The starting design was a nanobody against FAD synthase from Actinomycetes, in a sequence that may be a single domain of the enzyme. Nothing here was measured: the structures are computed models, and each outcome is a judgement drawn from them. Numbering runs straight along each chain, not by an antibody scheme.

Target: MGVFDGVHRGHARLIERAVSLGRQSGLPVVLTTFDPHPASVVGQRRDTSLLTTLERRAALATDLGCAAVLVLPFDQVMAQTSPEDFAAAVFDKALSARAVLVGARFRFGHRGAGDIARLKDLGACHGFAAHEVELRPGCSSTRVRELLGKGDVRGAARVLGRPHRASVCGKPECRCAPEKLPAPGTYVVDVNGVRRGTATIGKEGGISLDGRTAVAIPTTVDFISRADPGRDRAAVPDLSAIA
Starting nanobody: EVQLQASGGGLVQAGGSLRLSCAASGRTGWLYLMAWFRQAPGKEREFVTAIDWNLNILSYTDSVKGRFTISRDNAKNTVYLEMNSLKPEDTAVYYCATDWFYIVGRYSRPNGYDYWGQGTQVTVSS

This is the structural model for those sequences.
């Protein structure tokens, strides 16, 4: 369980541990996430710009071995739910969970009153084992957003374990992406996963492919590297080491 | 426990309009998805449209695109279906459905929802 926006390498470690346990136990793994980002509801002052759509998050989780993705509404009612009521409704009633895996520093329930110790106690009551997984150092959705904000798409790709993707409407009047775009500038991109090209990000957040407005129907854009003068040559990901 | 009450059905001539509503009561603070399904005589229940609690429309079935509009009032825990340019093929019992969570990619299946309204009849005459 967690927010899992971006499904970065830290999230992937948690999911891989859950999938390994699920295979040993003969149980399906369900990635459990929230919409919207909990921090945007509880009034925390931080950037919660979307890194992945729910559909992309589900596709990435499935590729890692999850059987399904469950999305919980996060509103003021959910924010005020006790750890006990949360565990009963979600882990027991909805999921019939035998194990719950969370990242280090995971909090749940009203005012974050539920921690790993409380989750283990609730597991004893509801018949599930609670596991805390240490995330990879330097892997966070906040770090990805910071790197994208600086135009460092290669750094973002190292944290994510893949190029950052934006979903772009093909209509001229709808040149926005639900995902966070990198800083204004010119980028080397892959279009629809296969076509190498160039994208320009405007100061108002518009995106232009190959120096013109794309006319194709729904398009994905994977940000590979920055194409501006002074580009860092050392920032290209070594894809042979990822395989 | 959630209870759904659908209303607004009736008899209308082809080209006419109807507005369906479905009010939720009981434990309504956690309703993530609200959806409309319909069942014509002798056919299986089919998906019409769904909306999430953020007011994002998930999709419309192709046969109703441009004619039907889903909307949702979270303060009233009520979902609406505005049906315009009605055709005889739209004749069915219309059911509302809800669930407090969302399984990605399963919103168009009847088994993706635990709570169902009793239905309201819509009859479109030529």
């Amino acid at each position: 369980m967690g927010v899992f926006d971006g499904v970065h390498r830290g999230h992937a470690r948690l999911i891989e541990r859950a999938v390994s346990l699920g295979r040993q136990s003969g149980l399906p793994v369900v990635l459990t996430t929230f919409d919207p980002h909990p921090a945007s509801v509880v009034g925390q002052r931080r950037d919660t710009s979307l890194l992945t759509t729910l559909e992309r998050r589900a596709a990435l989780a499935t590729d890692l071995g999850c059987a399904a993705v469950l999305v919980l509404p996060f509103d003021q009612v959910m924010a005020q739910t006790s750890p006990e009521d949360f565990a009963a409704a979600v882990f027991d009633k909805a999921l019939s969970a035998r194990a719950v895996l969370v990242g280090a520093r995971f909090r749940f329930g009203h005012r974050g009153a539920g921690d790993i110790a409380r989750l283990k106690d609730l597991g004893a009551c509801h018949g599930f084992a609670a596991h805390e997984v240490e995330l990879r150092p330097g892997c966070s959705s906040t770090r990805v957003r910071e790197l994208l904000g600086k135009g460092d798409v290669r750094g973002a790709a190292r944290v994510l374990g893949r190029p950052h993707r934006a979903s772009v409407c093909g209509k001229p009047e709808c040149r926005c992406a639900p995902e966070k775009l990198p800083a204004p500038g010119t980028y080397v991109v892959d279009v629809n996963g296969v076509r190498r090209g160039t994208a320009t990000i405007g100061k108002e957040g518009g995106i232009s492919l190959d120096g013109r407005t794309a006319v194709a129907i729904p398009t994905t854009v994977d940000f590979i590297s920055r194409a501006d003068p002074g580009r860092d040559r050392a920032a290209v990901p070594d894809l042979s080491a990822i395989a | 426990e959630v209870q759904l009450q659908a209303s607004g059905g009736g008899l209308v001539q082809a080209g006419g309009s109807l507005r369906l509503s479905c009010a939720a009561s009981g434990r309504t603070g956690w309703l993530y998805l609200m959806a409309w399904f319909r069942q014509a005589p002798g056919k299986e229940r089919e998906f019409v449209t769904a909306i999430d609690w953020n007011l994002n429309i998930l999709s419309y079935t192709d046969s109703v695109k441009g004619r039907f509009t889903i909307s949702r009032d979270n303060a009233k825990n009520t979902v609406y279906l505005e049906m315009n340019s009605l055709k005889p093929e739209d004749t069915a019992v219309y059911y509302c459905a809800t669930d407090w969570f969302y399984i990605v990619g399963r919103y168009s299946r009847p088994n993706g929802y635990d709570y169902w309204g009793q239905g309201t009849q819509v009859t479109v005459s030529s």

The nanobody sat over a strand running from A68 to P73 of the target, flanked by helix residues such as L54, A58, A89 and A94. From its CDR3, Y102 and V104 paired backbone to backbone with the target's V71 and V69, V104 also touched A58, and W100 and F101 covered greasy residues including L72, L70 and A94. In CDR1, W30 lay on V77, M78 and T81, while Y32 hydrogen-bonded to D35. In CDR2, N54 also hydrogen-bonded to D35, W53 rested around P73, and D52 put a second negative charge near D35.

The first design combined D52->H in CDR2 with R106->K in CDR3. It is expected to hurt binding badly, and the parent sequence stayed as it was. D52 had sat near the like-charged D35, and R106 had only grazed A67 and A68. Removing the acid looks sensible on charge grounds, yet the model no longer placed the binder reliably, and the old contacts don't explain why.

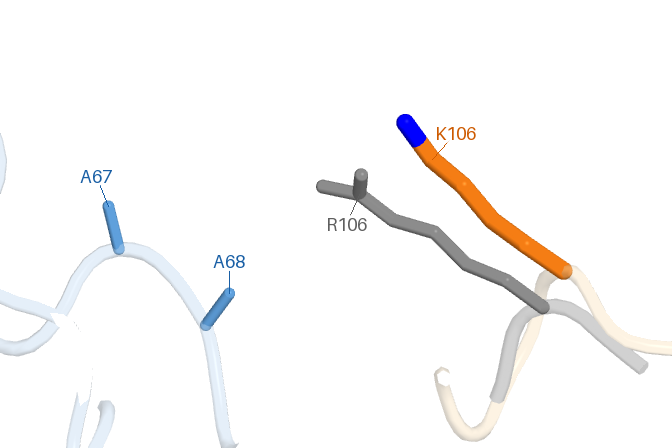
R106->K beside the target's A67 and A68, laid onto the earlier pose, with the old side chain gray, the new one orange and target residues blue. The close-ups each come from a single predicted structure, whose polar contacts are dashed; only those that persist from model to model count as bonds in the text.

Next came G29->D in CDR1 with V104->L in CDR3. This pair ranked far lower, so the parent sequence was kept. G29 had brushed D75 and V77, and V104 had packed against A58 and V69. An acid near D75 may have been unwelcome, since like charges repel, but no dependable pose was left to check, and the leucine could equally be involved.

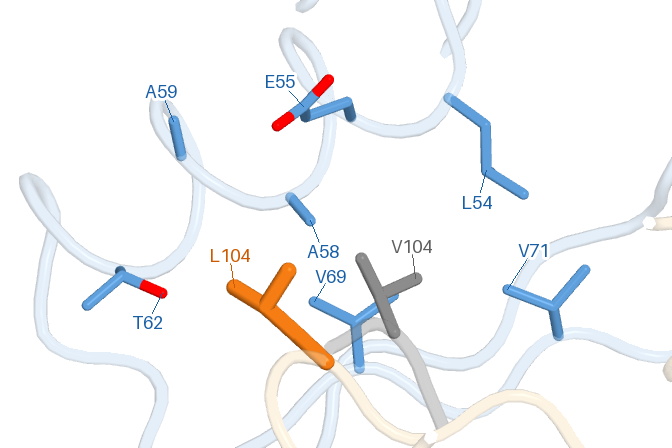
V104->L near the target's L54, E55, A58 and V69.

V104->L then returned alongside G29->F, W100->R and D114->A. The design is expected to be much worse, and it was dropped. W100 had covered L72, A89, V90 and A94, an oily surface where a charged arginine probably fits poorly. D114 had no steady contact to lose. Placement again became unreliable, so the blame can't be divided among the four.

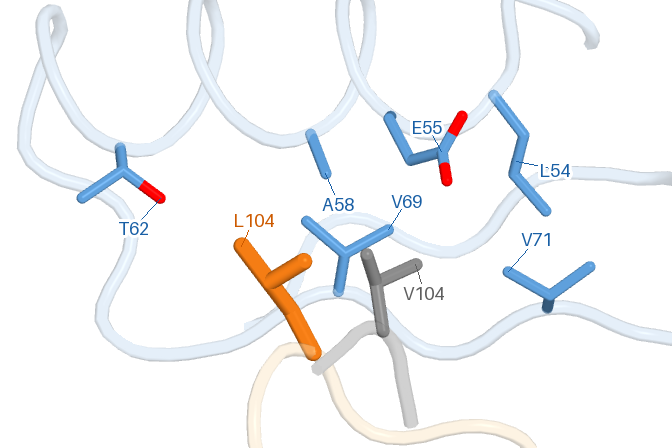
V104->L near the target's L54, E55, A58 and V69, from the design that also carried W100->R.

Another design changed R27->N, D52->Y, F101->K and Y102->W. It ranked far lower, and the parent sequence remained. F101 had packed on L70 and A94, so a lysine there probably traded a good greasy contact for a charge with no partner. Y102 had lain on V71, R27 had touched nothing steadily, and the model offered no trustworthy view of the replacements.

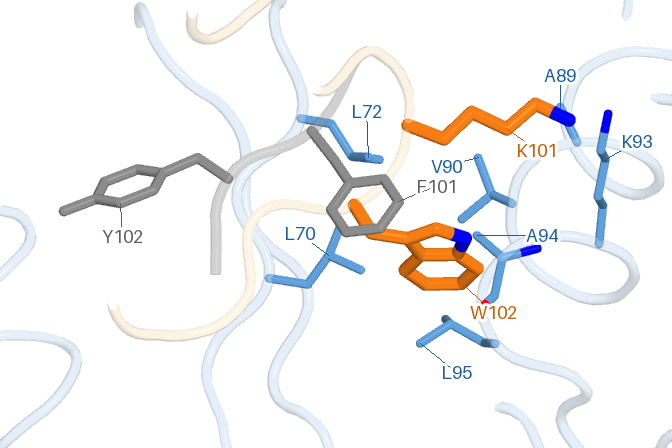
Y102->W and F101->K near the target's L70, L72, A94 and L95, laid onto the earlier pose.

G29->S, Y32->H, F101->P and R106->P were tried together. The result is expected to bind far less well, and nothing was carried forward. Y32 had both hydrogen-bonded to D35 and packed on V71 and P73, and F101 had covered L70 and A94. Proline lacks an aromatic ring and stiffens the backbone, which may have disturbed the loop, but with the pose lost this stays a guess.

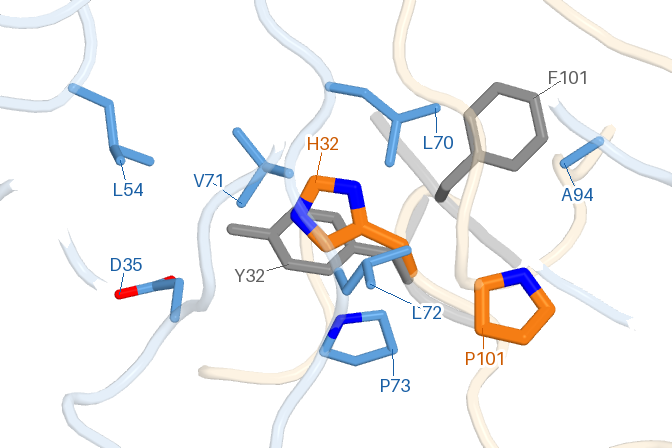
F101->P and Y32->H near the target's D35, L70, V71 and P73, laid onto the earlier pose.

The next design paired W30->I in CDR1 with V104->Y in CDR3. It ranked far higher and became the parent sequence. Y104 kept the backbone pairing with V69 and the packing on A58, and added L54 and E55, probably because its side chain is larger. I30 gave up V77, M78 and T81 for P73 and D75, with a hydrogen bond from its own backbone to D75. W100 shifted onto P73 and M78, and D52 no longer sat close to D35. The two replacements weren't separated, so they share the credit.

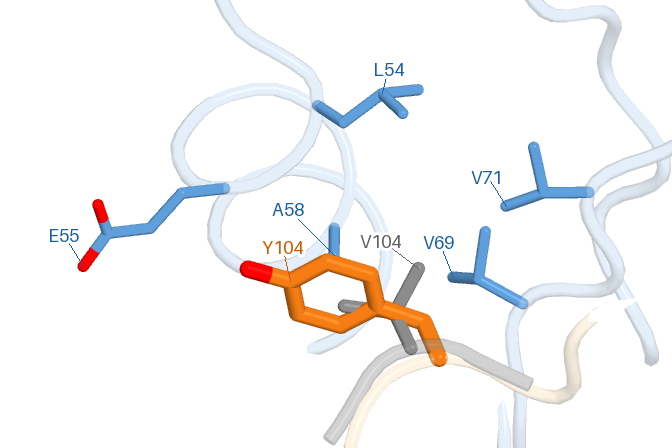
V104->Y near the target's L54, E55, A58 and V69.

On that background came G29->Q, D99->N and I103->F. This design ranked higher and was carried forward. Q29 now packed on V77, which the glycine had only brushed. F103 settled on L70 and L95, where the isoleucine had made only loose contact, and its larger aromatic side chain plausibly helped. R106 gained a hydrogen bond to the backbone of A67. Residue 99 touched nothing steadily before or after.

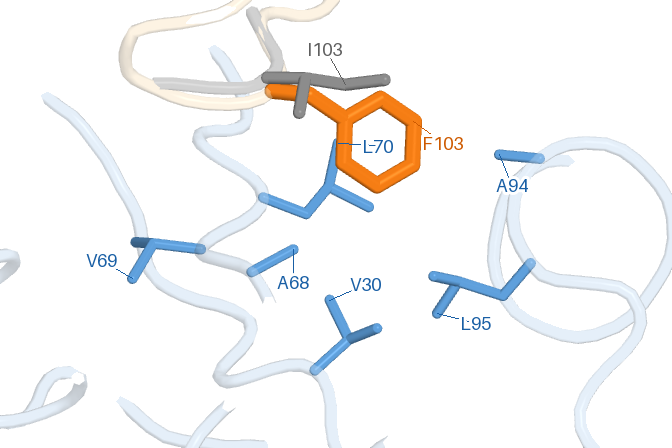
I103->F near the target's A68, V69, L70 and L95.

N54->I, F101->M and F103->R followed as a set. They are expected to hurt severely, and the parent sequence stood. The binder took up a different pose. I54 could not keep the hydrogen bond to D35 and merely grazed S96, M101 moved onto L54, A58, V69 and V71, and R103 lay on V71 instead of L70 and L95. Losing a polar partner for D35 probably counted against it, though the whole shift muddies the comparison.

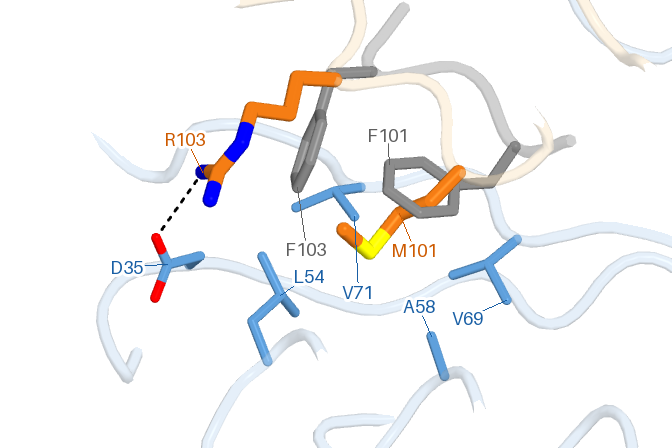
F101->M and F103->R near the target's L54, A58, V69 and V71, with the old binder laid onto the new pose.

L55->G in CDR2 and F101->Y in CDR3 came next. The design ranked about level with the parent sequence, which was retained. Y101 packed on L70 and A94 just as the phenylalanine had, so keeping the aromatic ring seems to have preserved that contact. Residue 55 had no steady contact either way, and W53 picked up a hydrogen bond to D35 without a visible gain in rank.

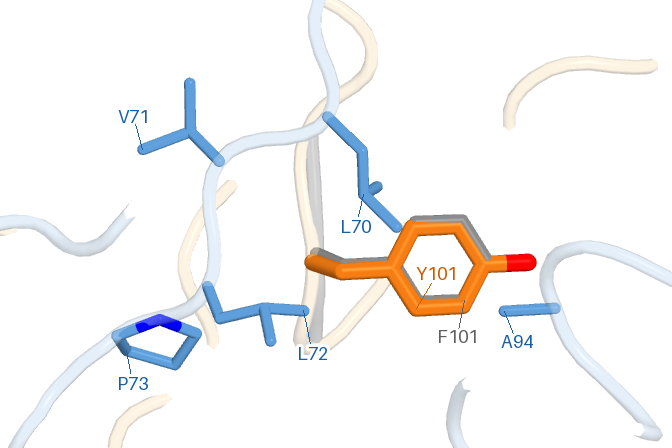
F101->Y near the target's L70, L72, P73 and A94.

I30->W, F103->I, Y104->L and R109->E were then combined. The design is expected to be far worse, so the parent sequence was unchanged. W30 found L72, M78, A89 and V90 but gave up P73, D75 and the backbone hydrogen bond. I103 moved to A68, and L104 kept V69 and A58 but lost L54 and E55, in line with its smaller size. R106 also lost its bond to A67, while residue 109 had no steady contact in either form.

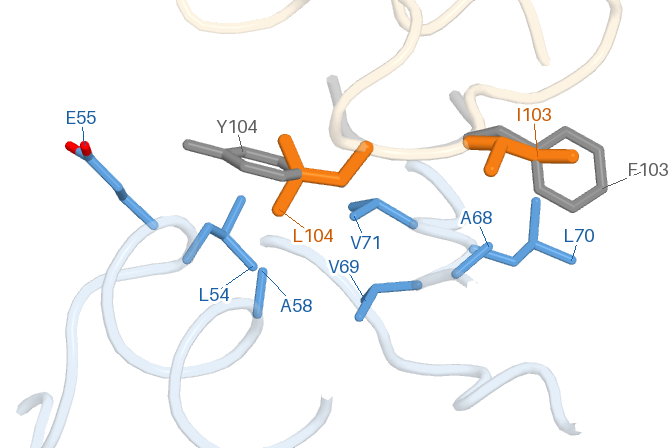
Y104->L and F103->I near the target's L54, E55, A58 and L70.

Y102->T joined Y104->V in the following design. It ranked far lower and was not kept. T102 still paired with V71 and packed on it, so the listed contacts show no loss there. V104 held V69 and A58 but missed L54 and E55, as expected of a shorter side chain. Elsewhere, I30 lost its backbone hydrogen bond to D75, and F103 slipped from L95 to A68.

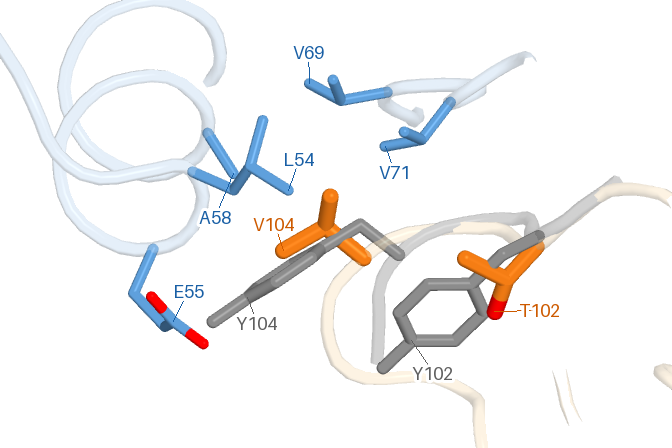
Y104->V and Y102->T near the target's L54, E55, A58 and V71.

F101->I and F103->L swapped two aromatics for aliphatics. The design ranked lower, a plain drop and not a collapse, and the parent sequence held. I101 packed on L70 and L72 but left A94, while L103 kept L70 and lost L95. Smaller side chains probably covered less of this greasy surface. R106's hydrogen bond to A67 disappeared too.

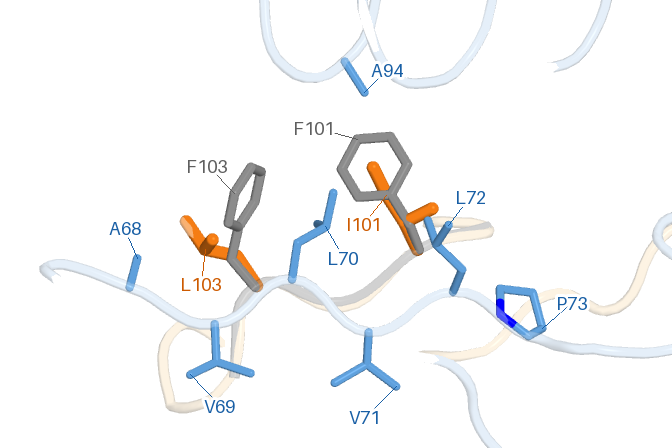
F101->I and F103->L near the target's A68, L70, L72 and A94.

A broader set held N54->S, F101->L, F103->V and Y104->S. It is expected to bind far more weakly, and it was set aside. S54 kept a hydrogen bond to D35, so that partner wasn't lost. S104 hydrogen-bonded to E55 but gave up L54, V69 and the backbone pairing, and its small polar side chain probably replaced little of the tyrosine's packing. The pose shifted, I30 left P73 and D75, and D52 came back near D35.

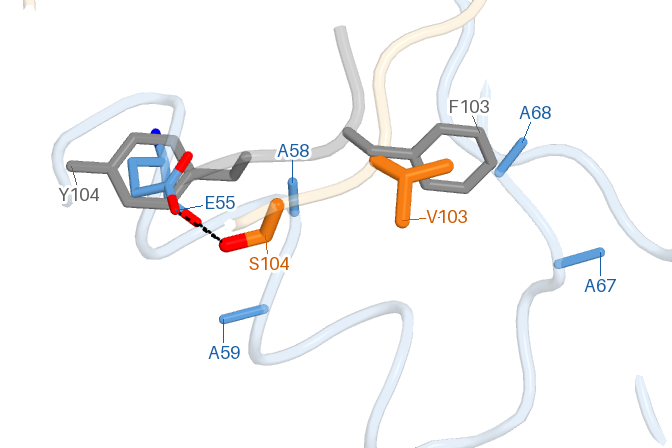
Y104->S and F103->V near the target's E55, A58, A59 and A68, with the old binder laid onto the new pose.

I30->V, Y32->T and F103->M were put in together. This ranked far lower, leaving the parent sequence in place. Y32 had linked D35 with V71 and P73, and threonine has no aromatic ring to cover that much. I30->V is a mild change on paper, but without a reliable pose none of the three can be singled out.

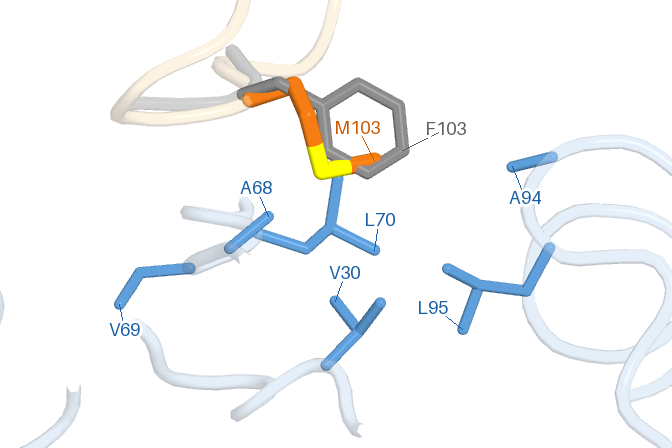
F103->M near the target's A68, V69, L70 and L95.

N54->R was then combined with L55->G, F101->Y and D114->S. The design ranked higher and became the parent sequence. R54 formed a modelled salt bridge with D35, replacing asparagine's neutral hydrogen bond, and W53 both hydrogen-bonded to and packed on D35. Since L55->G with F101->Y had been about neutral on this same background, the gain probably lies with N54->R, although D114->S, at a position without steady contacts, was never tested apart from it.

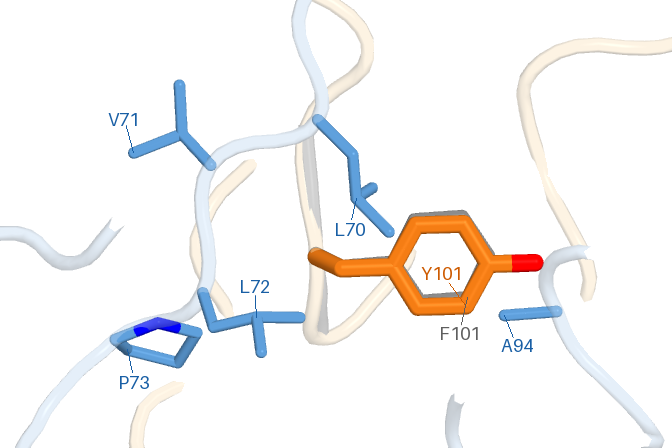
F101->Y near the target's L70, L72, P73 and A94.

Y32->I, W100->E and Y101->L were tried on the new background. They are expected to hurt badly, and the parent sequence was kept. W100 had packed on L72, P73 and M78, where a glutamate's charge is probably a poor match, and isoleucine can't supply Y32's hydrogen bond to D35. No dependable pose emerged to separate these from the loss of the ring at 101.

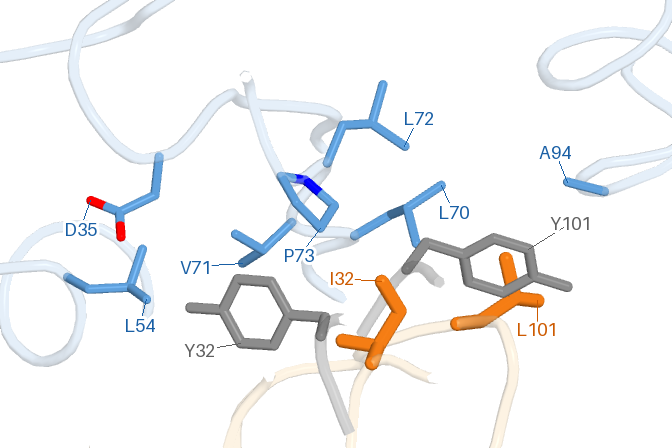
Y101->L and Y32->I near the target's D35, L70, V71 and P73.

The best design overall was therefore the one that brought in R54, and it ranked far above the start. It also showed a modelled salt bridge between the binder's E1 and the target's K93.

Final nanobody: EVQLQASGGGLVQAGGSLRLSCAASGRTQILYLMAWFRQAPGKEREFVTAIDWRGNILSYTDSVKGRFTISRDNAKNTVYLEMNSLKPEDTAVYYCATNWYYFYGRYSRPNGYSYWGQGTQVTVSS

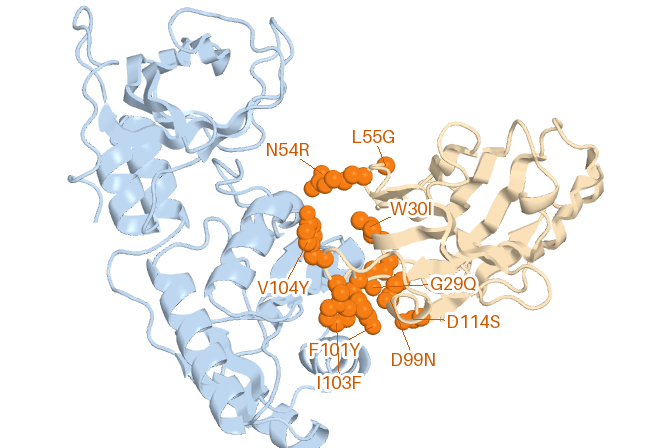
The whole final complex, with the target pale blue, the binder pale orange and the side chains that differ from the start as orange spheres.

So what does this target want? The predictions favor a greasy, mostly aromatic CDR3 along the strand, with polar or positive groups reserved for D35. Position 104 has the clearest pattern: tyrosine reached L54 and E55 while pairing with V69, and designs with leucine, valine or serine there all ranked far lower, though always with other changes. Position 101 wants an aromatic, and phenylalanine and tyrosine looked interchangeable. Phenylalanine is the best-supported choice at 103, for L70 and L95.

Keep W100, since both designs that put a charge there lost their pose, and keep Y32, whose replacements never gave a reliable one. Y102 is also best left alone, although its own role was never isolated. At 54, arginine suits the acidic D35, asparagine and serine can still hydrogen-bond to it, and isoleucine cannot. At 30, isoleucine looks better than tryptophan on this background, and at 29 glutamine is the one replacement found in a design that ranked higher. Avoid charges facing the oily strand and small side chains at 104, and treat every lesson from a combined design as a lead to test singly.